Side-chain requirements for a minibinder against RluA

The site considered here, on the dual-specificity RNA pseudouridine synthase RluA, poses a problem of mixed chemistry. It is built largely from loops, in which aromatic and aliphatic groups lie among charged side chains, many of them basic. A binder must cover the nonpolar surface without leaving buried polar groups short of partners. All effects on binding described here, like the structures behind them, are inferred by computation rather than observed.

The target sequence is: MSEYNPPDEPLNILYHDHELLLVDKPTGLLSVPGKGPELADCLISRIQAVFPDALGVHRLDRDTSGVMVFAMTRHAQRHLNLQFERRMVKKTYIARVFGKVAEREGRVDLPLIVDWPNRPKQHVNHETGKQAITDWKVLRYGENETRLRLTPQTGRSHQLRVHMLEIGHAILGDPFYATGPARDAPRLMLHAESIRVRHPDGGKGLTFKAKCQF

The starting binder, 70 residues forming two helices joined by a loop, is: MKKLISEEEFEKLLKEFLEDAFQIFINYIENGMDEPFFLMLLKELVDDFVEYIFSILYKSLKQQLEEEEQ

The predicted pose of the binder on its target:
């Protein structure tokens, strides 16, 4: 339905060493190639044009902005993959959601599964869904919206978007899950604020941040 | 014993899965995707498909048991 029109701007490199590369992904750019030549332009391809040895380890949704980590060696890739698999990677997100969230903080524990006929959409399914857990905290209130910090404990597709929808506060500008006034925003108001990983060389905990622009 | 999913429905779902899997494979071969990343994307697709199939089977079995109790 929507045409793919990714931003044409320079890579925003946050950090680089012999094992790691941290990049601030802009909204509207795919993390990995999609189907066909029209969807070939993506973050990993742009990174590899500058850093040929860079390797992917995770993804953000096309419209989500923010910090992503890449491996500079196969050793780093294996190390990071294991960290993701074991849920050792810690992430926070900034979201602007529709309406006033009544509680100052909370947890959403609702299992998710793909809605295959309408993929890539996801939905809650208590019988066959996979565990998905999101902690959230109010940062501030605005006019008919709330700014939240989201801390996912799991990494399911569209997890934050569906979880916020399910508590009655869809993320502003979400083309799949927002309706009515919640849809009236220039972009999906979701940003990967921080990521904490263990360095592949020595295991030191490091935290990297990308500034939220909304 | 009622069928859990029609043959036509299953064939459609399998075709959709195979088409998506084939595209990931083409990206691996033609776009220089590294093997671990290719395997990660393929695993995600397989997991999504299997989870969906199980959701259909679970729902159909639950409905069948309710009908038999009447």
């Amino acid at each position: 339905m929507s045409e793919y029109n990714p931003p044409d701007e320079p890579l925003n490199i946050l950090y680089h060493d012999h094992e790691l590369l941290l990049v601030d992904k802009p909204t509207g750019l795919l993390s990995v190639p999609g189907k066909g030549p029209e969807l070939a332009d993506c973050l990993i391809s742009r990174i590899q044009a500058v850093f040929p040895d860079a390797l992917g380890v995770h993804r953000l949704d096309r419209d989500t902005s923010g910090v992503m980590v890449f491996a500079m060696t196969r050793h780093a890739q294996r190390h990071l993959n294991l960290q993701f698999e074991r849920r050792m990677v810690k992430k926070t997100y900034i979201a602007r959601v529709f309406g006033k969230v009544a509680e100052r903080e909370g947890r959403v524990d609702l299992p998710l599964i793909v809605d295959w006929p309408n993929r890539p959409k996801q939905h809650v399914n208590h019988e066959t869904g996979k565990q998905a857990i999101t902690d959230w905290k109010v940062l501030r209130y605005g006019e008919n919206e709330t700014r939240l910090r989201l801390t996912p404990q799991t990494g399911r597709s569209h997890q934050l978007r569906v979880h916020m929808l399910e508590i009655g506060h869809a993320i502003l500008g979400d083309p799949f899950y927002a309706t009515g006034p919640a849809r009236d925003a220039p972009r999906l108001m979701l940003h990967a604020e921080s990521i904490r990983v263990r360095h592949p060389d020595g295991g030191k905990g490091l935290t990297f941040k990308a500034k939220c622009q909304f | 014993m009622k069928k859990l999913i029609s043959e036509e429905e299953f064939e459609k779902l399998l075709k959709e899965f195979l088409e998506d899997a084939f595209q990931i494979f083409i990206n691996y071969i033609e776009n220089g995707m590294d093997e671990p990343f290719f395997l990660m994307l393929l695993k995600e697709l397989v997991d999504d498909f299997v989870e969906y199939i199980f959701s259909i089977l679970y729902k159909s079995l639950k409905q069948q048991l309710e009908e038999e109790e009447q």

Each step modifies the parent sequence, meaning the best design up to that point.

The first change, Glu51Asp in the binder's second helix, is predicted to be beneficial. The glutamate lies against target Ile113 and Lys130 and forms a salt bridge with the lysine. Aspartate keeps the Ile113 contact and the salt bridge, and may pay less for them because its shorter side chain has less freedom to lose. Asp51 is carried forward.

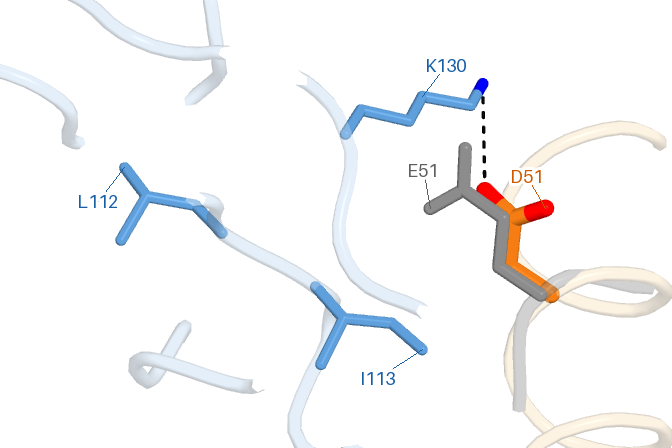
Glu51Asp is shown beside target Leu112, Ile113 and Lys130, with the old side chain gray, the new one orange and target residues blue. These views use one predicted model apiece and draw its polar contacts as dashes; the description keeps to bonds found in a majority of the models.

With Glu16Gly in the first helix and Gly32Thr in the loop, the design is predicted to bind far worse. In the parent, Glu16 rests on and hydrogen-bonds to target Trp116 while pairing with target Arg119, and Gly32 has no lasting contact. The variant cannot be placed reliably on the target, and this step alone cannot separate the two changes.

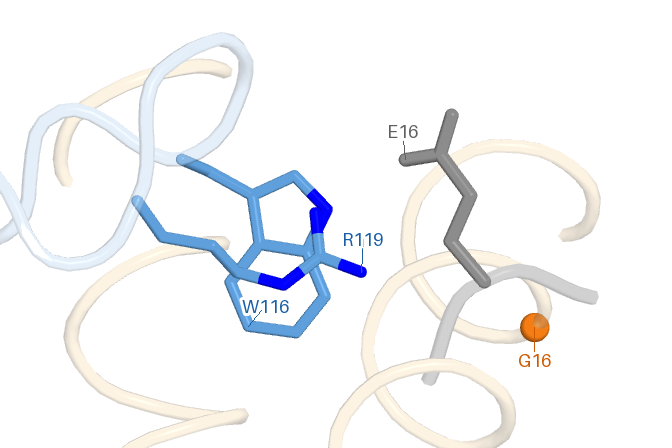
Glu16Gly is shown near target Trp116 and Arg119, with the variant superimposed on the parent's pose.

Gly32Thr alone is predicted to be strongly deleterious, again leaving the binding mode uncertain. This change is therefore enough to account for the preceding loss. Since the glycine has no stable partner on the target, its role is probably conformational: the loop may need backbone angles that a β-branched threonine adopts poorly.

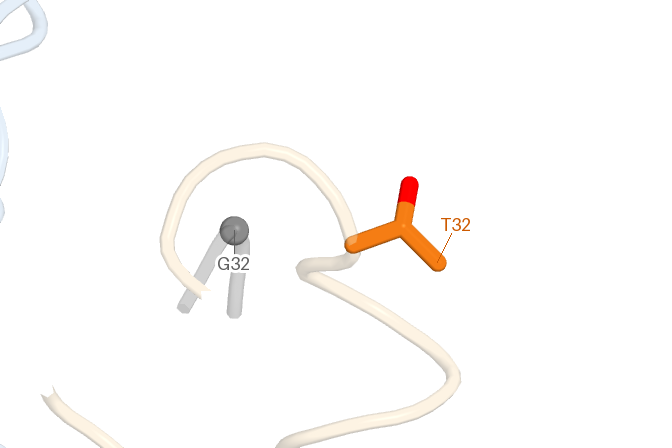
Gly32Thr is superimposed on the parent's pose, with no target residue near enough to draw.

Glu16Gly alone is predicted to be neutral. Glycine gives up the hydrogen bond and salt bridge and only grazes target Trp116 and Arg119. Those polar interactions seem to add little, perhaps because water competes well for them. The parent keeps Glu16.

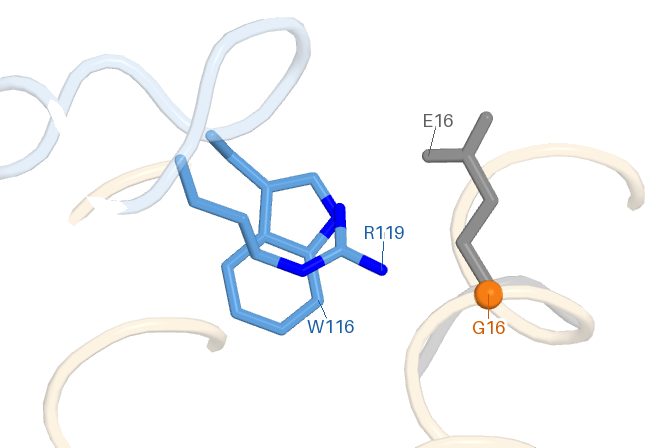
Glu16Gly is shown with target Trp116 and Arg119.

Combining Gln23Phe in the first helix with Glu68Ala near the binder's C terminus leaves predicted binding about the same. Phenylalanine lies against target Lys35 as glutamine does, and position 68 has no persistent contact in either form. Binder Ser55 loses touch with target Thr128 at no evident net cost. Neither change is retained.

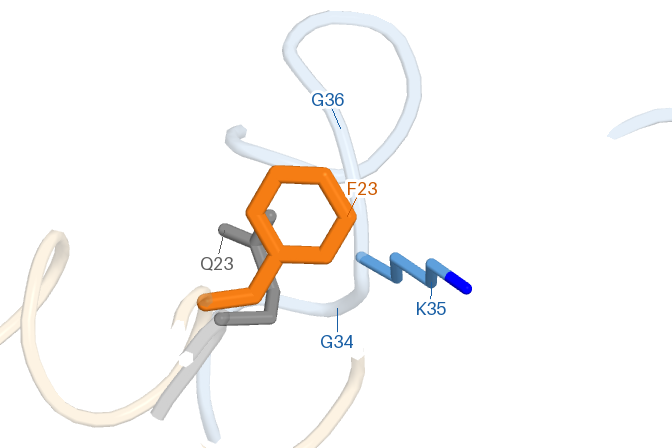
Gln23Phe is shown beside target Gly34, Lys35 and Gly36.

The loop change Asp34Tyr gives a design predicted to bind much worse. The aspartate contacts target Leu55 and hydrogen-bonds to target Gln77, whereas tyrosine finds no stable partner. Binder Pro36 also leaves target Arg74, and binder Phe37 gains a contact with target Ile44. The large ring apparently cannot replace the small polar anchor, and the change is discarded.

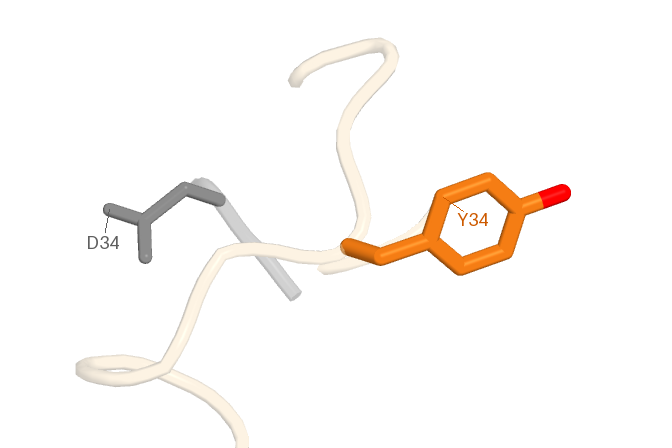
Asp34Tyr is shown with the parent superimposed on the new pose and no target residue within drawing range.

Phe17Val and Asp48Phe, one in each helix, are together predicted to be highly deleterious. Both original residues touch target Trp116, and Asp48 also meets target Val114. No dependable model of the variant complex emerges. Removing a ring on one side of the tryptophan and adding bulk on another could spoil the fit, but neither change can be blamed individually.

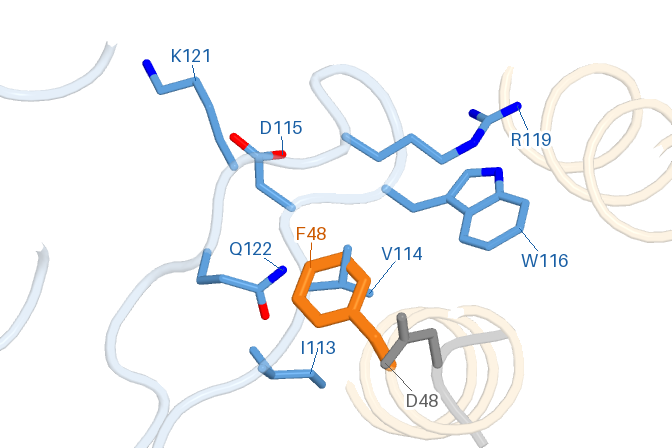
Asp48Phe is superimposed on the parent's pose among target residues including Val114, Trp116, Arg119 and Gln122.

Glu9Tyr, early in the first helix, yields a design predicted to bind better. The glutamate has no regular contact, and the tyrosine only brushes target Pro117, while binder Ser55 loses its contact with target Thr128. Aromatic rings often associate favorably with proline, but so marginal a contact does not clearly explain the gain. Tyr9 joins Asp51 in the parent sequence.

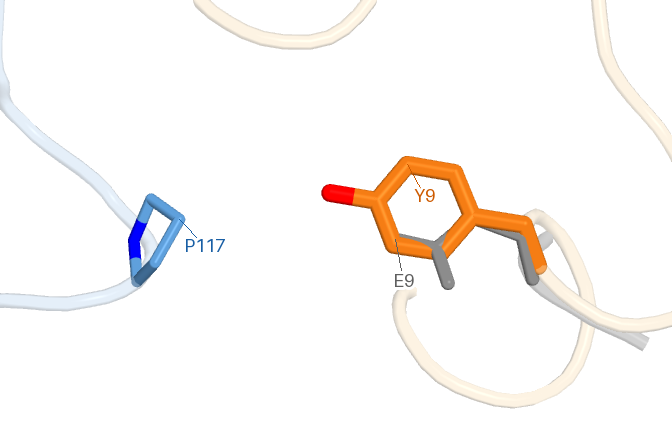
Glu9Tyr is shown with target Pro117.

The next step pairs Pro36Ala with Asp48Gln, both in the second helix, and is predicted to be beneficial. Proline rests against target Arg74 and Gln77, whereas alanine scarcely reaches the latter. At binder position 48, glutamine keeps the contact with target Val114 and exchanges that with Trp116 for a hydrogen bond to target Ser157. Elsewhere, binder Asn27 and Asn31 settle against target Pro33, and binder Leu41 against target Val32. The longer amide may supply reach while alanine lets the neighboring loop adjust, although their contributions are not separated. Both are carried forward.

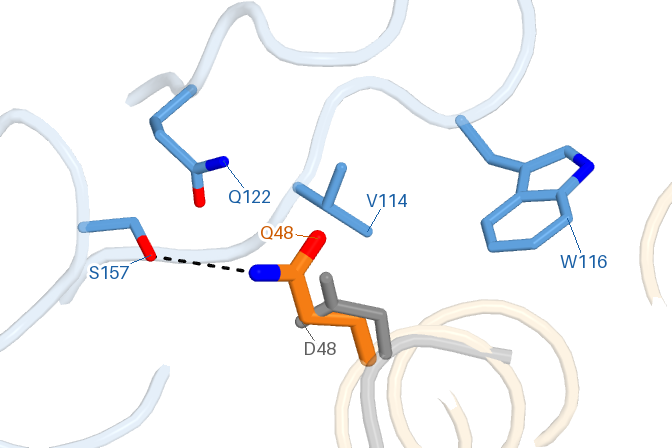
Asp48Gln is shown with target Val114, Trp116, Gln122 and Ser157.

A variant carrying Gln23Phe and the reversion Gln48Asp is predicted to bind worse. Position 23 still contacts target Lys35, while Asp48 returns to target Trp116 and loses the bond to Ser157. Binder Asp20 gains a salt bridge with target Lys35, but binder Asn27 loses its hydrogen bond to the backbone of target Pro33, and the recent contacts of binder Asn31 and Leu41 disappear. Because Gln23Phe appears earlier in a neutral pair, the reversion is the likelier cause, though it is not isolated. The parent stands.

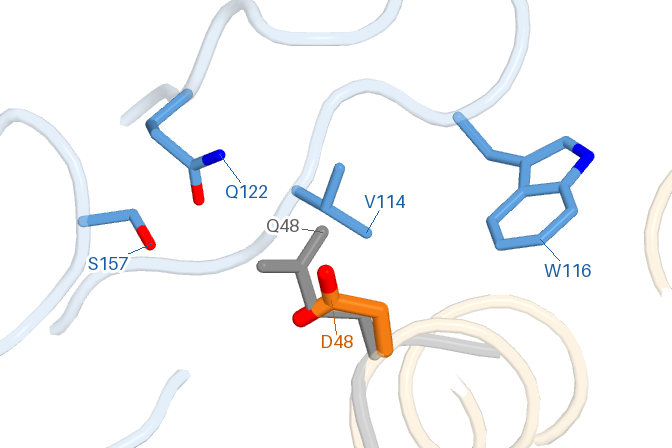
Gln48Asp is shown among target Val114, Trp116, Gln122 and Ser157.

Leu45Lys, in the second helix, is predicted to be severely deleterious. Both side chains lie against target Trp116, but lysine brings a positive charge close to target Arg119. The hydrogen bond from binder Gln48 to target Ser157 is also lost, as is the packing of binder Asp51 against target Lys130. Repulsion and the cost of partly burying a charge plausibly explain the result, and leucine stays.

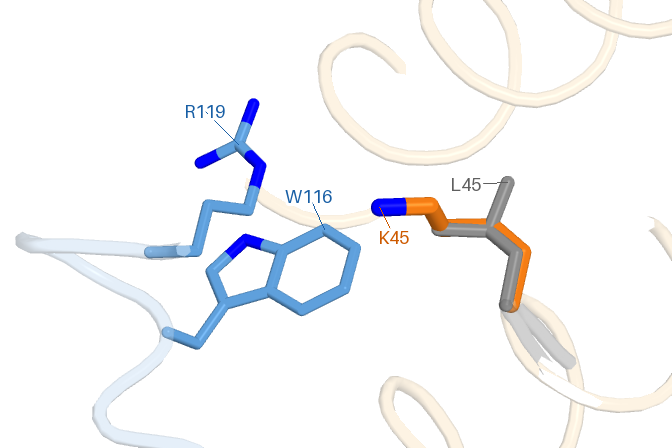
Leu45Lys is shown beside target Trp116 and Arg119.

Introduced into the current parent, Gly32Thr is predicted to make binding far worse. Glycine lightly touches the target's Gln48. Threonine instead meets target Pro33, but binder Asn27 loses its hydrogen bond to that proline's backbone and binder Asn31 loses contact with it. This again suggests a distorted loop, for which the new contact does not compensate.

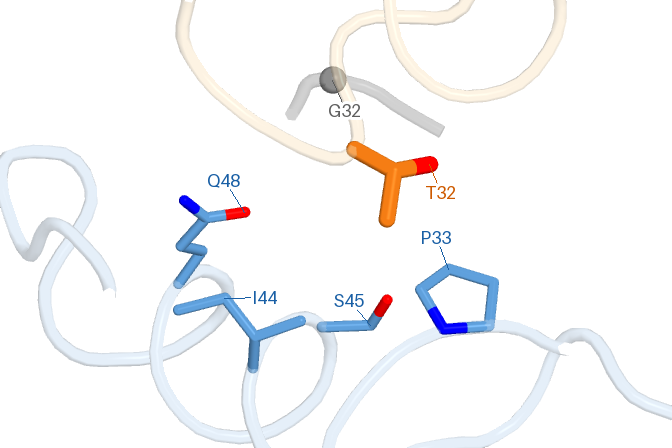
Gly32Thr is shown with target Pro33, Ile44, Ser45 and Gln48.

For Ile53Val, in the second helix, the predicted effect is neutral. Neither residue engages the target consistently, and the return of the contact between binder Ser55 and target Thr128 brings no evident advantage. Isoleucine is kept.

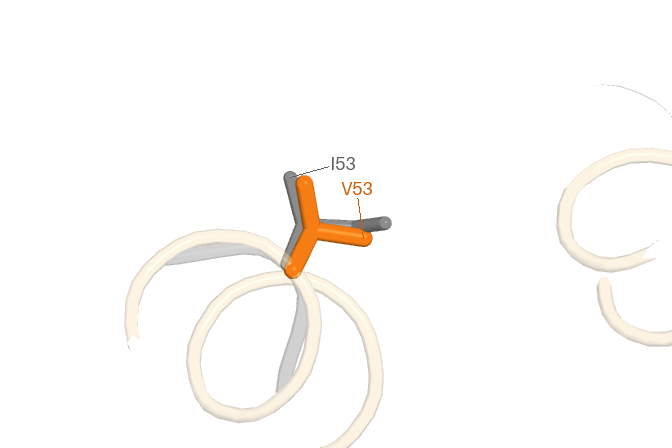
Ile53Val is shown with no target residue close enough to include.

The charge reversal Glu66Lys is predicted to be neutral as well. This position, late in the second helix, has no stable contact with either side chain, which probably explains its tolerance. The parent is unchanged.

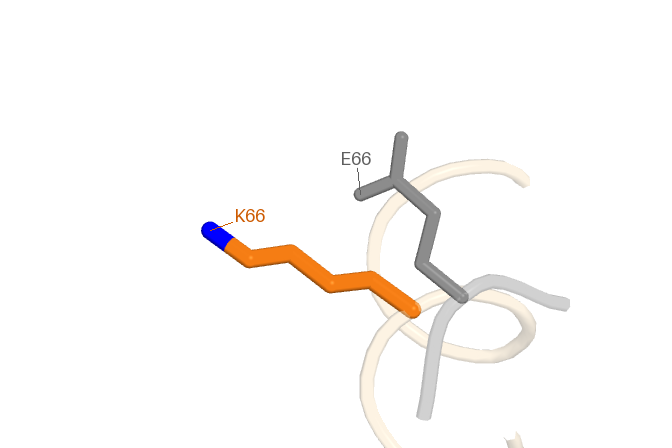
Glu66Lys is shown with no target residue in drawing range.

With Phe17Trp in the first helix and Gly32Thr in the loop, the binder is predicted to bind much worse. The parent's Phe17 lies against target Trp116 and its Gly32 skims target Gln48, but the variant has no trustworthy placement to compare. Since Gly32Thr is damaging alone, this step says little about tryptophan at position 17. Neither change is adopted.

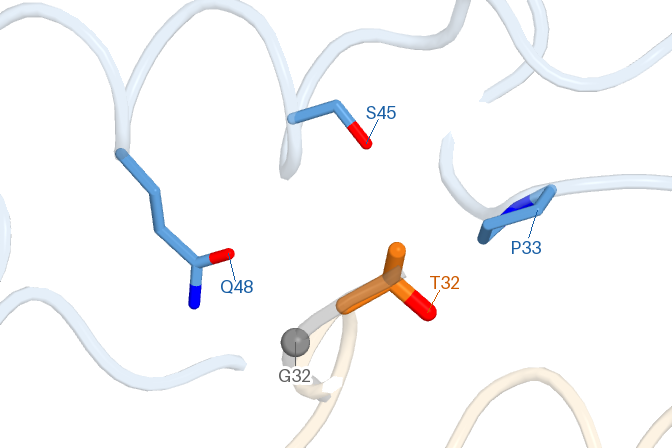
Gly32Thr is shown near target Pro33, Ser45 and Gln48.

The best design overall carries Glu9Tyr, Pro36Ala, Asp48Gln and Glu51Asp. It is predicted to bind far better than the starting binder, and its interface is modelled with confidence.

Its sequence is: MKKLISEEYFEKLLKEFLEDAFQIFINYIENGMDEAFFLMLLKELVDQFVDYIFSILYKSLKQQLEEEEQ

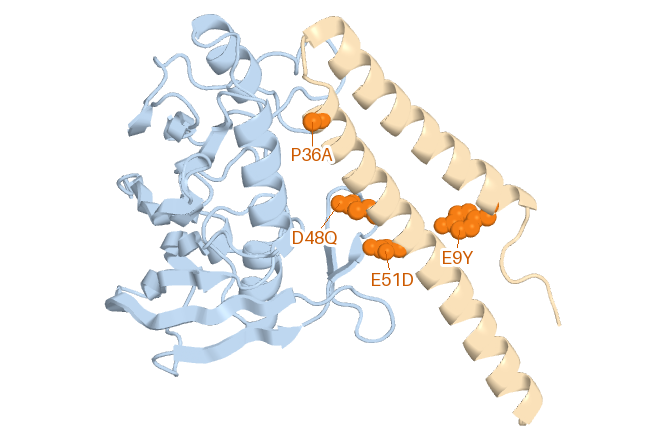
The whole final complex is shown with the target pale blue, the binder pale orange and the side chains that differ from the start as orange spheres.

The predictions favor a binder that surrounds target Trp116 with nonpolar and aromatic side chains, here Phe17, Leu45, Phe49 and Tyr52, and covers a second patch around target Val32 with Phe37 and Leu41. Acidic residues complement the basic surroundings: binder Asp20, Glu44 and Asp51 pair with target Arg119, Arg59 and Lys130, respectively, with the shorter acid preferred at 51. Several of these roles rest on modelled contacts alone. Polar anchors complete the interface, with binder Asn27 bonding to the backbone of target Pro33 and Gly34, binder Asp34 to target Gln77, and binder Gln48, favored in combination with Ala36, to target Ser157. Tyrosine is preferred to glutamate at binder position 9, for uncertain reasons.

Binder positions 16, 23, 53, 66 and 68 appear more tolerant. The predictions argue against a positive charge at 45, a bulky ring at 34, and the combination of valine at 17 with phenylalanine at 48. Most consistently, they favor glycine over threonine at binder position 32, even though that glycine hardly meets the target.